Researcher: The target is a bacterial phage protein, possibly just one domain of it: MVQTQVVKRLPPPGLVPHCPEPDFTGTTYGEAVRFIPTLQTALRRCQTQIATLNHWIEQEETTP

The starting antibody Fv, numbered sequentially along each chain, is: VH: EVQLVESGGGLVQPGGSLRLSCAASGFTFSDYFMTWVRQAPGKGLEWVSYINNDGSRTYYADSVKGRFTISRDNSKNTLYLQMNSLRAEDTAVYYCARVEIYGGSFLYDVWGQGTLVTVSS VL: DIQMTQSPSSLSASVGDRVTITCQASQDIYMAVNWYQQKPGKAPKLLIYDADLLHTGVPSRFSGSGSGTDFTFTISSLQPEDIATYYCQQYLSIPRTFGQGTKVEIK

Backbone model:
Amino acid sequence: MVQTQVVKRLPPPGLVPHCPEPDFTGTTYGEAVRFIPTLQTALRRCQTQIATLNHWIEQEETTP
Amino acid sequence: EVQLVESGGGLVQPGGSLRLSCAASGFTFSDYFMTWVRQAPGKGLEWVSYINNDGSRTYYADSVKGRFTISRDNSKNTLYLQMNSLRAEDTAVYYCARVEIYGGSFLYDVWGQGTLVTVSS
Amino acid sequence: DIQMTQSPSSLSASVGDRVTITCQASQDIYMAVNWYQQKPGKAPKLLIYDADLLHTGVPSRFSGSGSGTDFTFTISSLQPEDIATYYCQQYLSIPRTFGQGTKVEIK
């Protein structure tokens, strides 16, 4: 009888996403508006980490 | 200090073989992925292959699949590239580089000086 | 495969000039771009990772920006030691691909 064991393929630790939220310390409307690009960059960087992890997963699914 | 030193380049005829070595020092070699990148004379950089930290996963550019084999010996702190069935278009300077995987990025943060491979009749 | 197209292929500028190099990916790669400098006869050196993050020890006159498909690398004030070829590189997927390079010279 042949028994198949599923082996999990874990990503390298550096691909595990870490997406801290930028801290807003301003008190004015103008400061809030100027903070939007900081939030957008943080979001895009988080999206990049998720995308690189997804590509790694896809590579592992197609590797024998 | 962190250092990579390539060796093994030279002149070889088409269809021949060479093995490149990359000696690492100044860091824990087994913690890092490693890569080979080549540069044909007067041309840009071309990724060739990379290998994960224990050697269990290898990846190749289509142009070298089936002809080149990347490997590593972590007890000797050495990365290898076995090149078989060499062609004129494989003529290039071959660099090894350390791959730091950080924040979702793949950084080639340390490079060797390169070793020249010339494939000519 | 993801293609990276750099422009211009070469440029000449004076010391102190602002230099801009662009790189376009053939598909959305988010911020998954590194920039390398290669001086004549030397190995490449990492300058910028994750599109806009400065690698340790790299002078602050170097910067990067962009996301998606369009990326920019800037030298705010060109110095004589910045004569080199600059490459963008995507790291989203295998195979890893570089731009064709941009050769920067001093007038």
């Amino acid at each position: 009888m042949v028994q198949t064991q599923v082996v999990k393929r874990l990503p390298p630790p550096g691909l595990v996403p870490h997406c801290p939220e930028p801290d807003f310390t301003g008190t004015t409307y103008g400061e809030a508006v100027r903070f939007i690009p900081t939030l957008q960059t943080a979001l895009r960087r988080c999206q990049t980490q998720i995308a690189t992890l997804n590509h790694w997963i896809e590579q592992e699914e197609t590797t024998p | 200090e962190v250092q990579l030193v390539e060796s093994g380049g030279g002149l070889v005829q088409p269809g021949g073989s060479l093995r490149l070595s990359c000696a690492a020092s100044g860091f824990t070699f087994s913690d890092y992925f490693m890569t080979w990148v080549r540069q044909a004379p007067g041309k840009g950089l071309e990724w060739v292959s990379y290998i994960n930290n224990d050697g269990s996963r290898t990846y190749y550019a289509d142009s070298v699949k089936g002809r080149f084999t990347i490997s590593r010996d972590n007890s000797k702190n050495t990365l290898y590239l076995q090149m078989n069935s060499l062609r004129a278009e494989d003529t290039a300077v071959y660099y090894c580089a350390r791959v730091e995987i950080y924040g979702g990025s793949f950084l080639y943060d340390v490079w060797g000086q390169g070793t020249l491979v010339t494939v000519s009749s | 495969d993801i293609q990276m197209t750099q422009s211009p292929s070469s440029l000449s500028a004076s010391v102190g000039d602002r230099v801009t190099i662009t790189c376009q990916a053939s598909q959305d790669i988010y911020m998954a771009v590194n920039w390398y400098q290669q001086k004549p006869g030397k190995a490449p050196k990492l300058l910028i990772y994750d599109a806009d993050l400065l690698h340790t020890g790299v002078p602050s006159r170097f910067s990067g920006s962009g996301s998606g498909t369009d990326f920019t690398f800037t030298i705010s004030s060109l110095q004589p030691e910045d004569i080199a070829t600059y490459y963008c590189q995507q790291y989203l997927s295998i195979p890893r691909t570089f731009g064709q390079g941009t050769k920067v010279e001093i007038k």

Modeller: All the structures and binding effects we discuss are computed, not measured.

Researcher: What happens in the first trial, with VH Y102→K and VL L92→N?

Modeller: Predicted binding is much weaker. In the starting design, our template, VH Y102 only grazes target G14, while VL L92 rests against A51, T52 and H55 on a target helix. Replacing that leucine with a polar side chain may cost a hydrophobic contact, but the variant cannot be placed reliably, so the cause is uncertain.

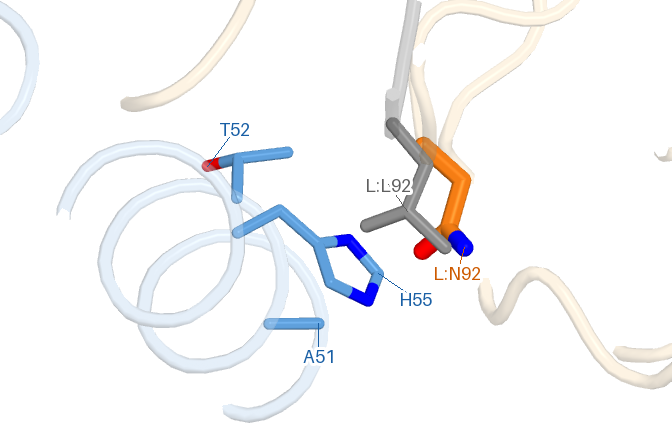
VL L92→N beside target A51, T52 and H55, with the old side chain gray, the new one orange and target residues blue. Throughout, dashed lines are the polar contacts of just the one model drawn; the text goes by what most predictions agree on, which may be fewer bonds.

Researcher: And VH F106→A with VL L92→V and S93→L?

Modeller: A large predicted loss, with no dependable model of the complex. In the template, VH F106 lies against target L15, and VL S93 joins L92 at target H55. Alanine and valine are both smaller than what they replace, so they may leave gaps on separate parts of the target.

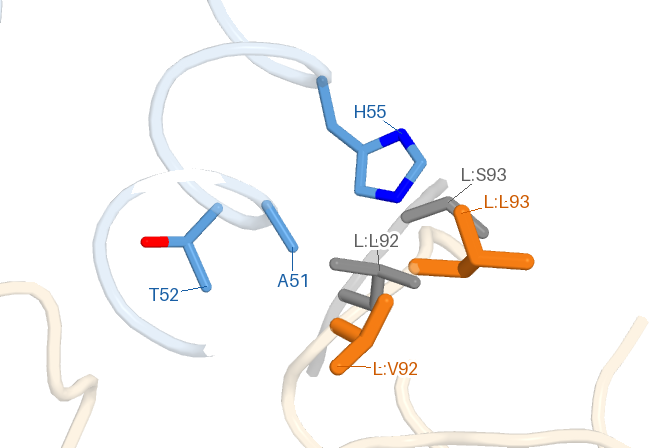
VL L92→V and S93→L near target A51, T52 and H55.

Researcher: How about VH G103→F and F106→P, plus VL I94→F?

Modeller: That is predicted to weaken binding. VH F103 keeps the backbone hydrogen bond to target G14 and reaches target H18, while VL F94 turns a faint touch on target Q59 into packing. But VH P106 gives up target L15, and VH G104 loses its backbone hydrogen bond to target T52. The new contacts apparently do not make up for those lost by CDR-H3.

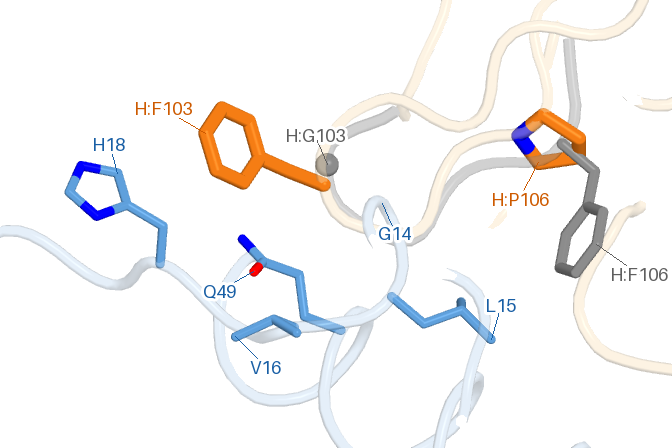
VH G103→F and F106→P with target G14, L15 and H18.

Researcher: What about VH G103→H and VL L92→Q?

Modeller: Computed binding goes down. Histidine, like phenylalanine, preserves the backbone bond to target G14 and reaches H18. VL Q92, though, only brushes target A51, T52 and H55, where leucine fits closely. That looser fit is a plausible cause, although the swaps are not tested separately.

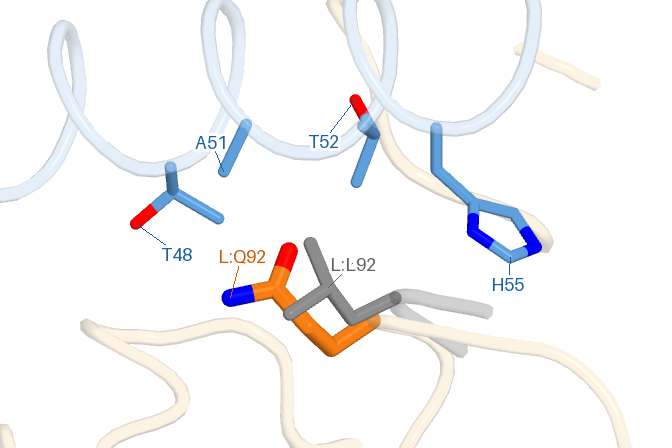
VL L92→Q facing target A51, T52 and H55.

Researcher: Next is VH I101→F with VL Y91→N.

Modeller: The variant is predicted to bind worse. VH F101 covers target P12, G14 and L15 just as isoleucine does, but the small VL N91 hardly reaches target T52, which tyrosine lies against. Elsewhere, VH G103 loses its bond to target G14, and VL D50 its packing and salt bridge with target R45. The disturbance seems to spread beyond the swapped positions.

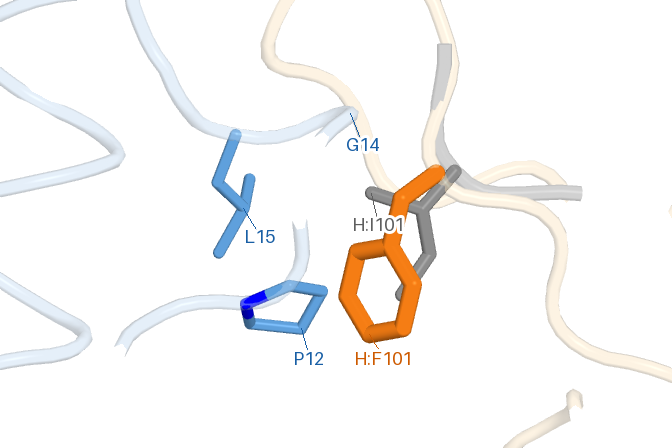
VH I101→F against target P12, G14 and L15.

Researcher: What do VH Y102→W, VL D50→F and VL L92→V do?

Modeller: They give a predicted loss. VH W102 stays as marginal at target G14 as the tyrosine. VL F50 lies against target R45 and T48 but lacks aspartate's salt bridge and backbone hydrogen bond to R45. VL V92 keeps target A51 while losing T52 and H55, presumably because it is too short. Either VL swap could contribute.

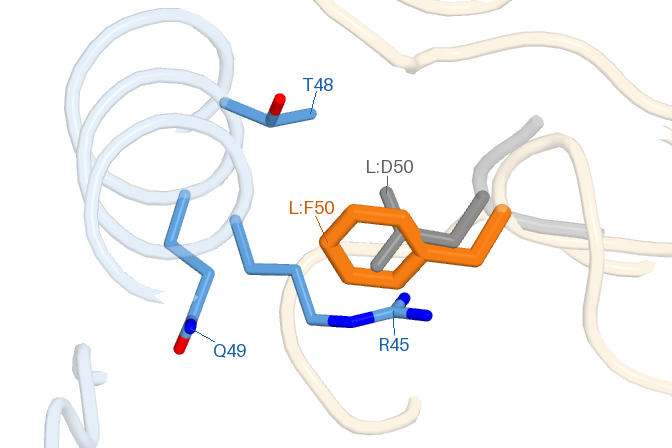
VL D50→F next to target R45 and T48.

Researcher: And VH G104→N with VL I94→L?

Modeller: Predicted binding is weaker. VH N104 keeps glycine's backbone bonds to target G14 and T52, and adds packing and backbone-directed hydrogen bonds at target L15 and Q49. VL L94 settles against target Q59. The visible cost is the bond from VH G103 to target G14. A side chain at VH 104 may displace its neighbour, but the contacts do not fully explain the result.

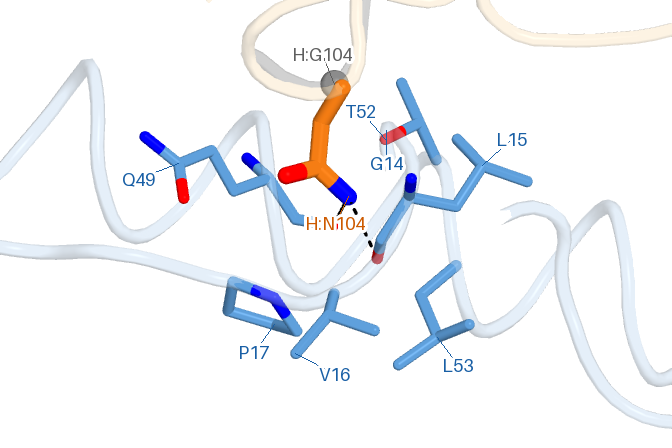
VH G104→N among target G14, L15, Q49 and T52.

Researcher: How do VL M31→L and Y91→W fare?

Modeller: Computed binding goes down. VL L31 retains methionine's contacts with target R44 and R45 and its backbone bond to T48, but no longer packs against T48. VL W91 sits against that threonine instead of target T52. VH F106 gains contact with target T52, and VL D28 a salt bridge to target R44. However, the bonds from VH G103 to target G14 and VH G104 to target T52 disappear, as does the packing of VL D50 against target R45. The bulkier ring may be shifting the interface.

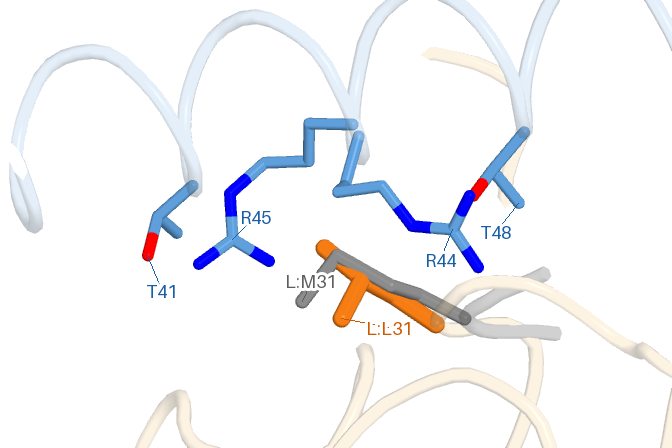
VL M31→L near target R44, R45 and T48.

Researcher: What about VL Y30→Q and M31→N?

Modeller: That pair is predicted to weaken binding greatly, and no trustworthy arrangement emerges. In the template, VL Y30 covers target Q47, T48 and A51, next to VL M31 on target R44, R45 and T48. Small amides probably cannot replace the broad surface these residues offer the helix.

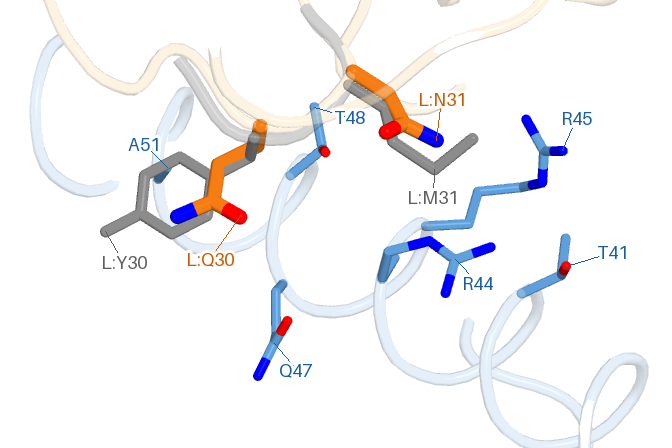
VL Y30→Q and M31→N along target R44, R45, Q47, T48 and A51.

Researcher: Then VH F33→I and G104→H, with VL L92→M?

Modeller: Predicted binding is far weaker. These swaps remove the VH ring resting on target P12, put a side chain where VH G104 bonds to target G14 and T52, and alter the VL leucine at target A51, T52 and H55. Crowding at VH 104 is conceivable, but the complex is too uncertain to assign blame.

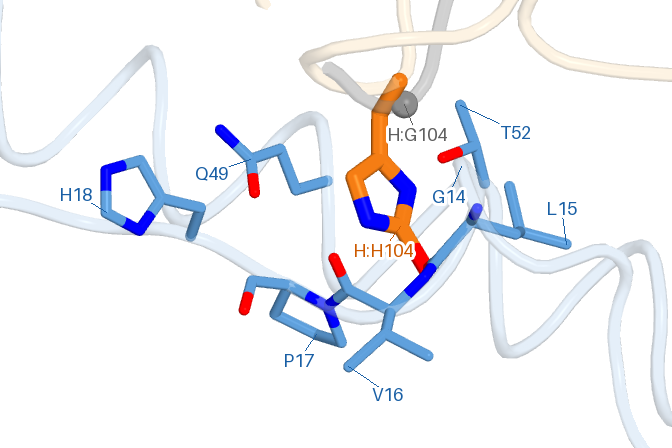
VH G104→H near target G14, L15 and T52.

Researcher: What follows from VH I101→N and VL M31→E?

Modeller: A large predicted loss, without a credible bound structure. Both swaps make a nonpolar contact polar, VH 101 at target P12, G14 and L15, and VL 31 at target R44, R45 and T48. Glutamate might seem suited to the arginines, but their long hydrocarbon stems also offer a packing surface, which methionine may use better.

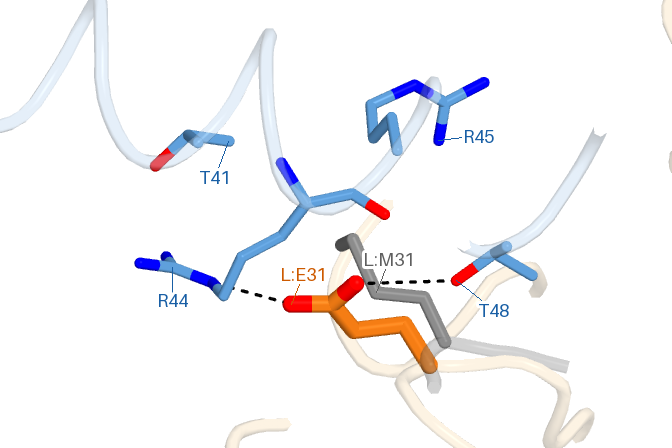
VL M31→E beside target R44, R45 and T48.

Researcher: And VL A32→T, L92→E and I94→A?

Modeller: Computed binding goes down sharply. In the template, VL A32 only skims target T48 and T52, and VL I94 skims Q59. Putting a charge in place of VL L92, against target A51, T52 and H55, is a reasonable suspect, though no reliable placement is available to check it.

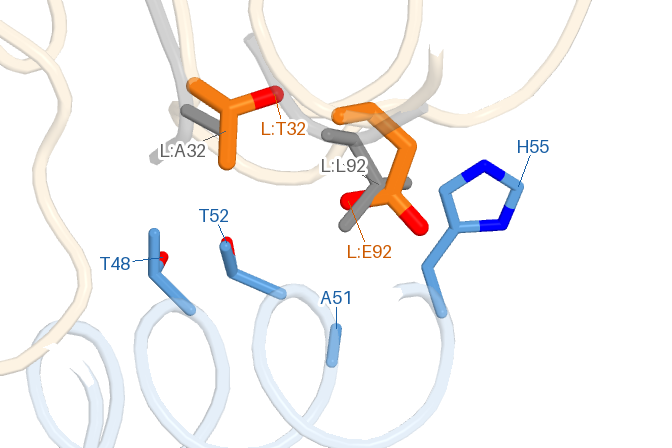
VL A32→T and L92→E near target T48, A51, T52 and H55.

Researcher: How about VH G103→Q with VL M31→L?

Modeller: Predicted binding is essentially unchanged, so the starting design remains the template. VH Q103 keeps the backbone bond to target G14, and VL L31 reproduces methionine's contacts with target R44, R45 and T48. VH R57 slips off target T63, and VL D50 loses its packing and salt bridge with target R45, at no evident net cost.

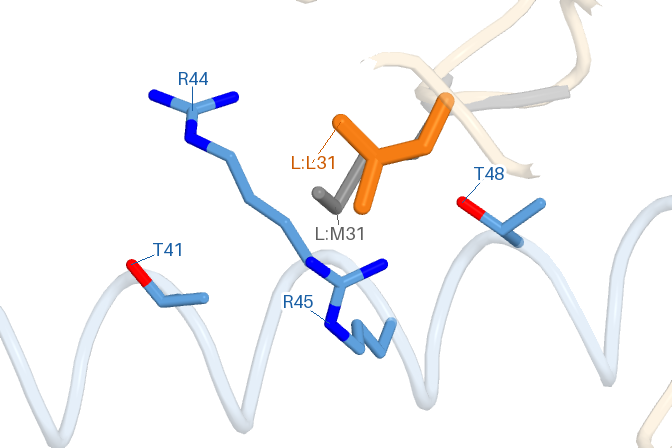
VL M31→L against target R44, R45 and T48.

Researcher: What happens with VH F106→W and VL D50→L?

Modeller: This is a predicted gain, and it becomes the template. VH W106 keeps target L15 and also reaches target W56, so the larger ring appears to bridge these hydrophobic residues. VL L50 gives up the salt bridge and backbone bond to target R45 but nestles against R45 and T48. VH Y59 also picks up target T63. Neither swap is isolated, but the pair shows that the predictions can do without that salt bridge.

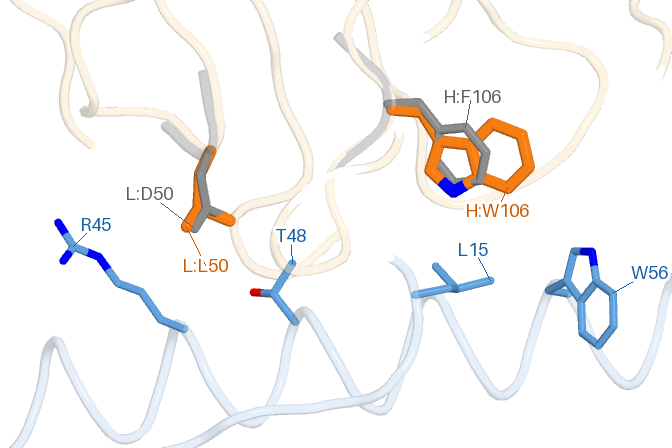
VH F106→W and VL D50→L with target L15, W56, R45 and T48.

Researcher: On that template, what about VH G103→Q, VL M31→L and VL L50→E?

Modeller: Predicted binding is stronger, and all three swaps join the template. VH Q103 and VL L31 preserve their predecessors' contacts. VL E50 drops target T48 but both packs against target R45 and forms a salt bridge with it. Glutamate, longer than aspartate, may combine those roles well. The other two swaps were neutral together earlier, which points toward E50, although the background differs now.

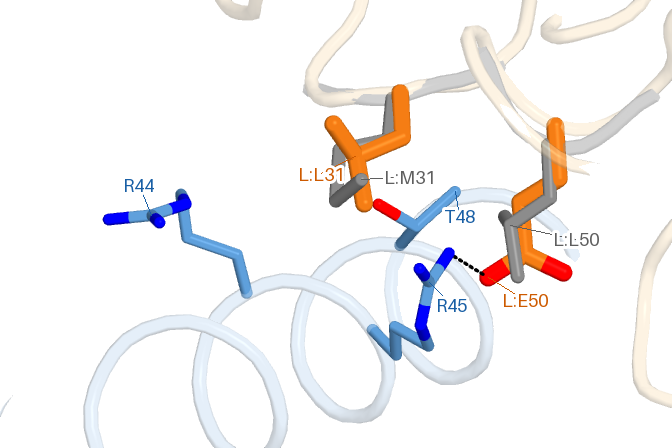
VL M31→L and L50→E by target R44, R45 and T48.

Researcher: And VH Y59→F and Y102→F with VL I94→Y?

Modeller: That variant is predicted to bind worse, so the template stays. Without its hydroxyl, VH F59 loses the hydrogen bond to target E60. It also leaves target T63 while keeping Q59. VH F102 remains peripheral at target G14, and VL Y94 only grazes target Q59, which isoleucine packs against in this template. The missing hydrogen bond plausibly contributes.

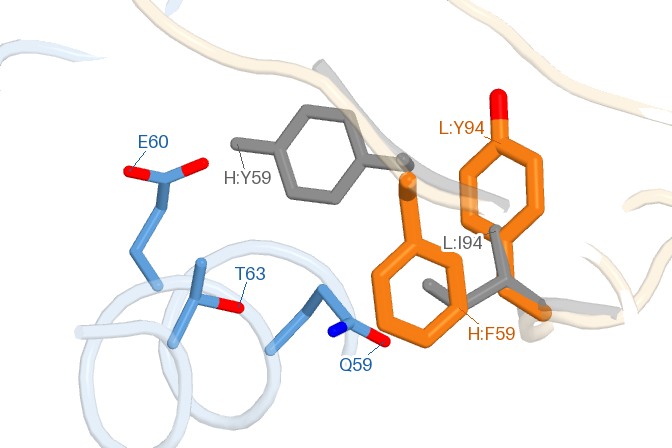
VH Y59→F and VL I94→Y near target Q59, E60 and T63.

Researcher: Which design comes out best overall?

Modeller: The one with VH G103→Q and F106→W and VL M31→L and D50→E. It is predicted to bind better than the start, with moderate confidence in the interface: VH: EVQLVESGGGLVQPGGSLRLSCAASGFTFSDYFMTWVRQAPGKGLEWVSYINNDGSRTYYADSVKGRFTISRDNSKNTLYLQMNSLRAEDTAVYYCARVEIYQGSWLYDVWGQGTLVTVSS VL: DIQMTQSPSSLSASVGDRVTITCQASQDIYLAVNWYQQKPGKAPKLLIYEADLLHTGVPSRFSGSGSGTDFTFTISSLQPEDIATYYCQQYLSIPRTFGQGTKVEIK

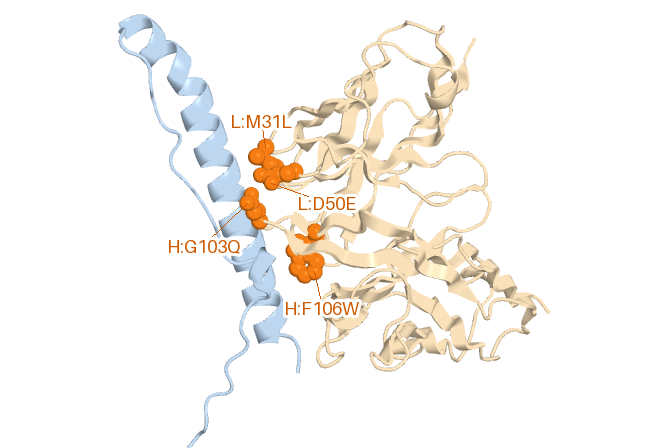
The whole final complex, with the target pale blue, the binder pale orange and side chains that differ from the start as orange spheres.

Researcher: So what does this target want from a binder?

Modeller: The predictions favor hydrophobic cover around target P12, G14 and L15, from VH F33, I101 and a large aromatic at VH 106, where tryptophan also reaches target W56. Backbone hydrogen bonds from VH 103 and 104 hold target G14, with glutamine tolerated at 103 and glycine preferred at 104.

Along the target helix from R44 to H55, they favor packing by VL Y30, Y91, L92 and leucine or methionine at 31. Acidic VL E50 and D52 pair with target R45, while VH R57 and the hydroxyl of VH Y59 engage target E60.

They disfavor shrinking the main packing residues, making them polar, or adding contacts at the expense of the CDR-H3 backbone bonds. Every variant replacing VL L92 is predicted to bind worse. Because swaps always come in groups, these preferences for individual positions remain inferences.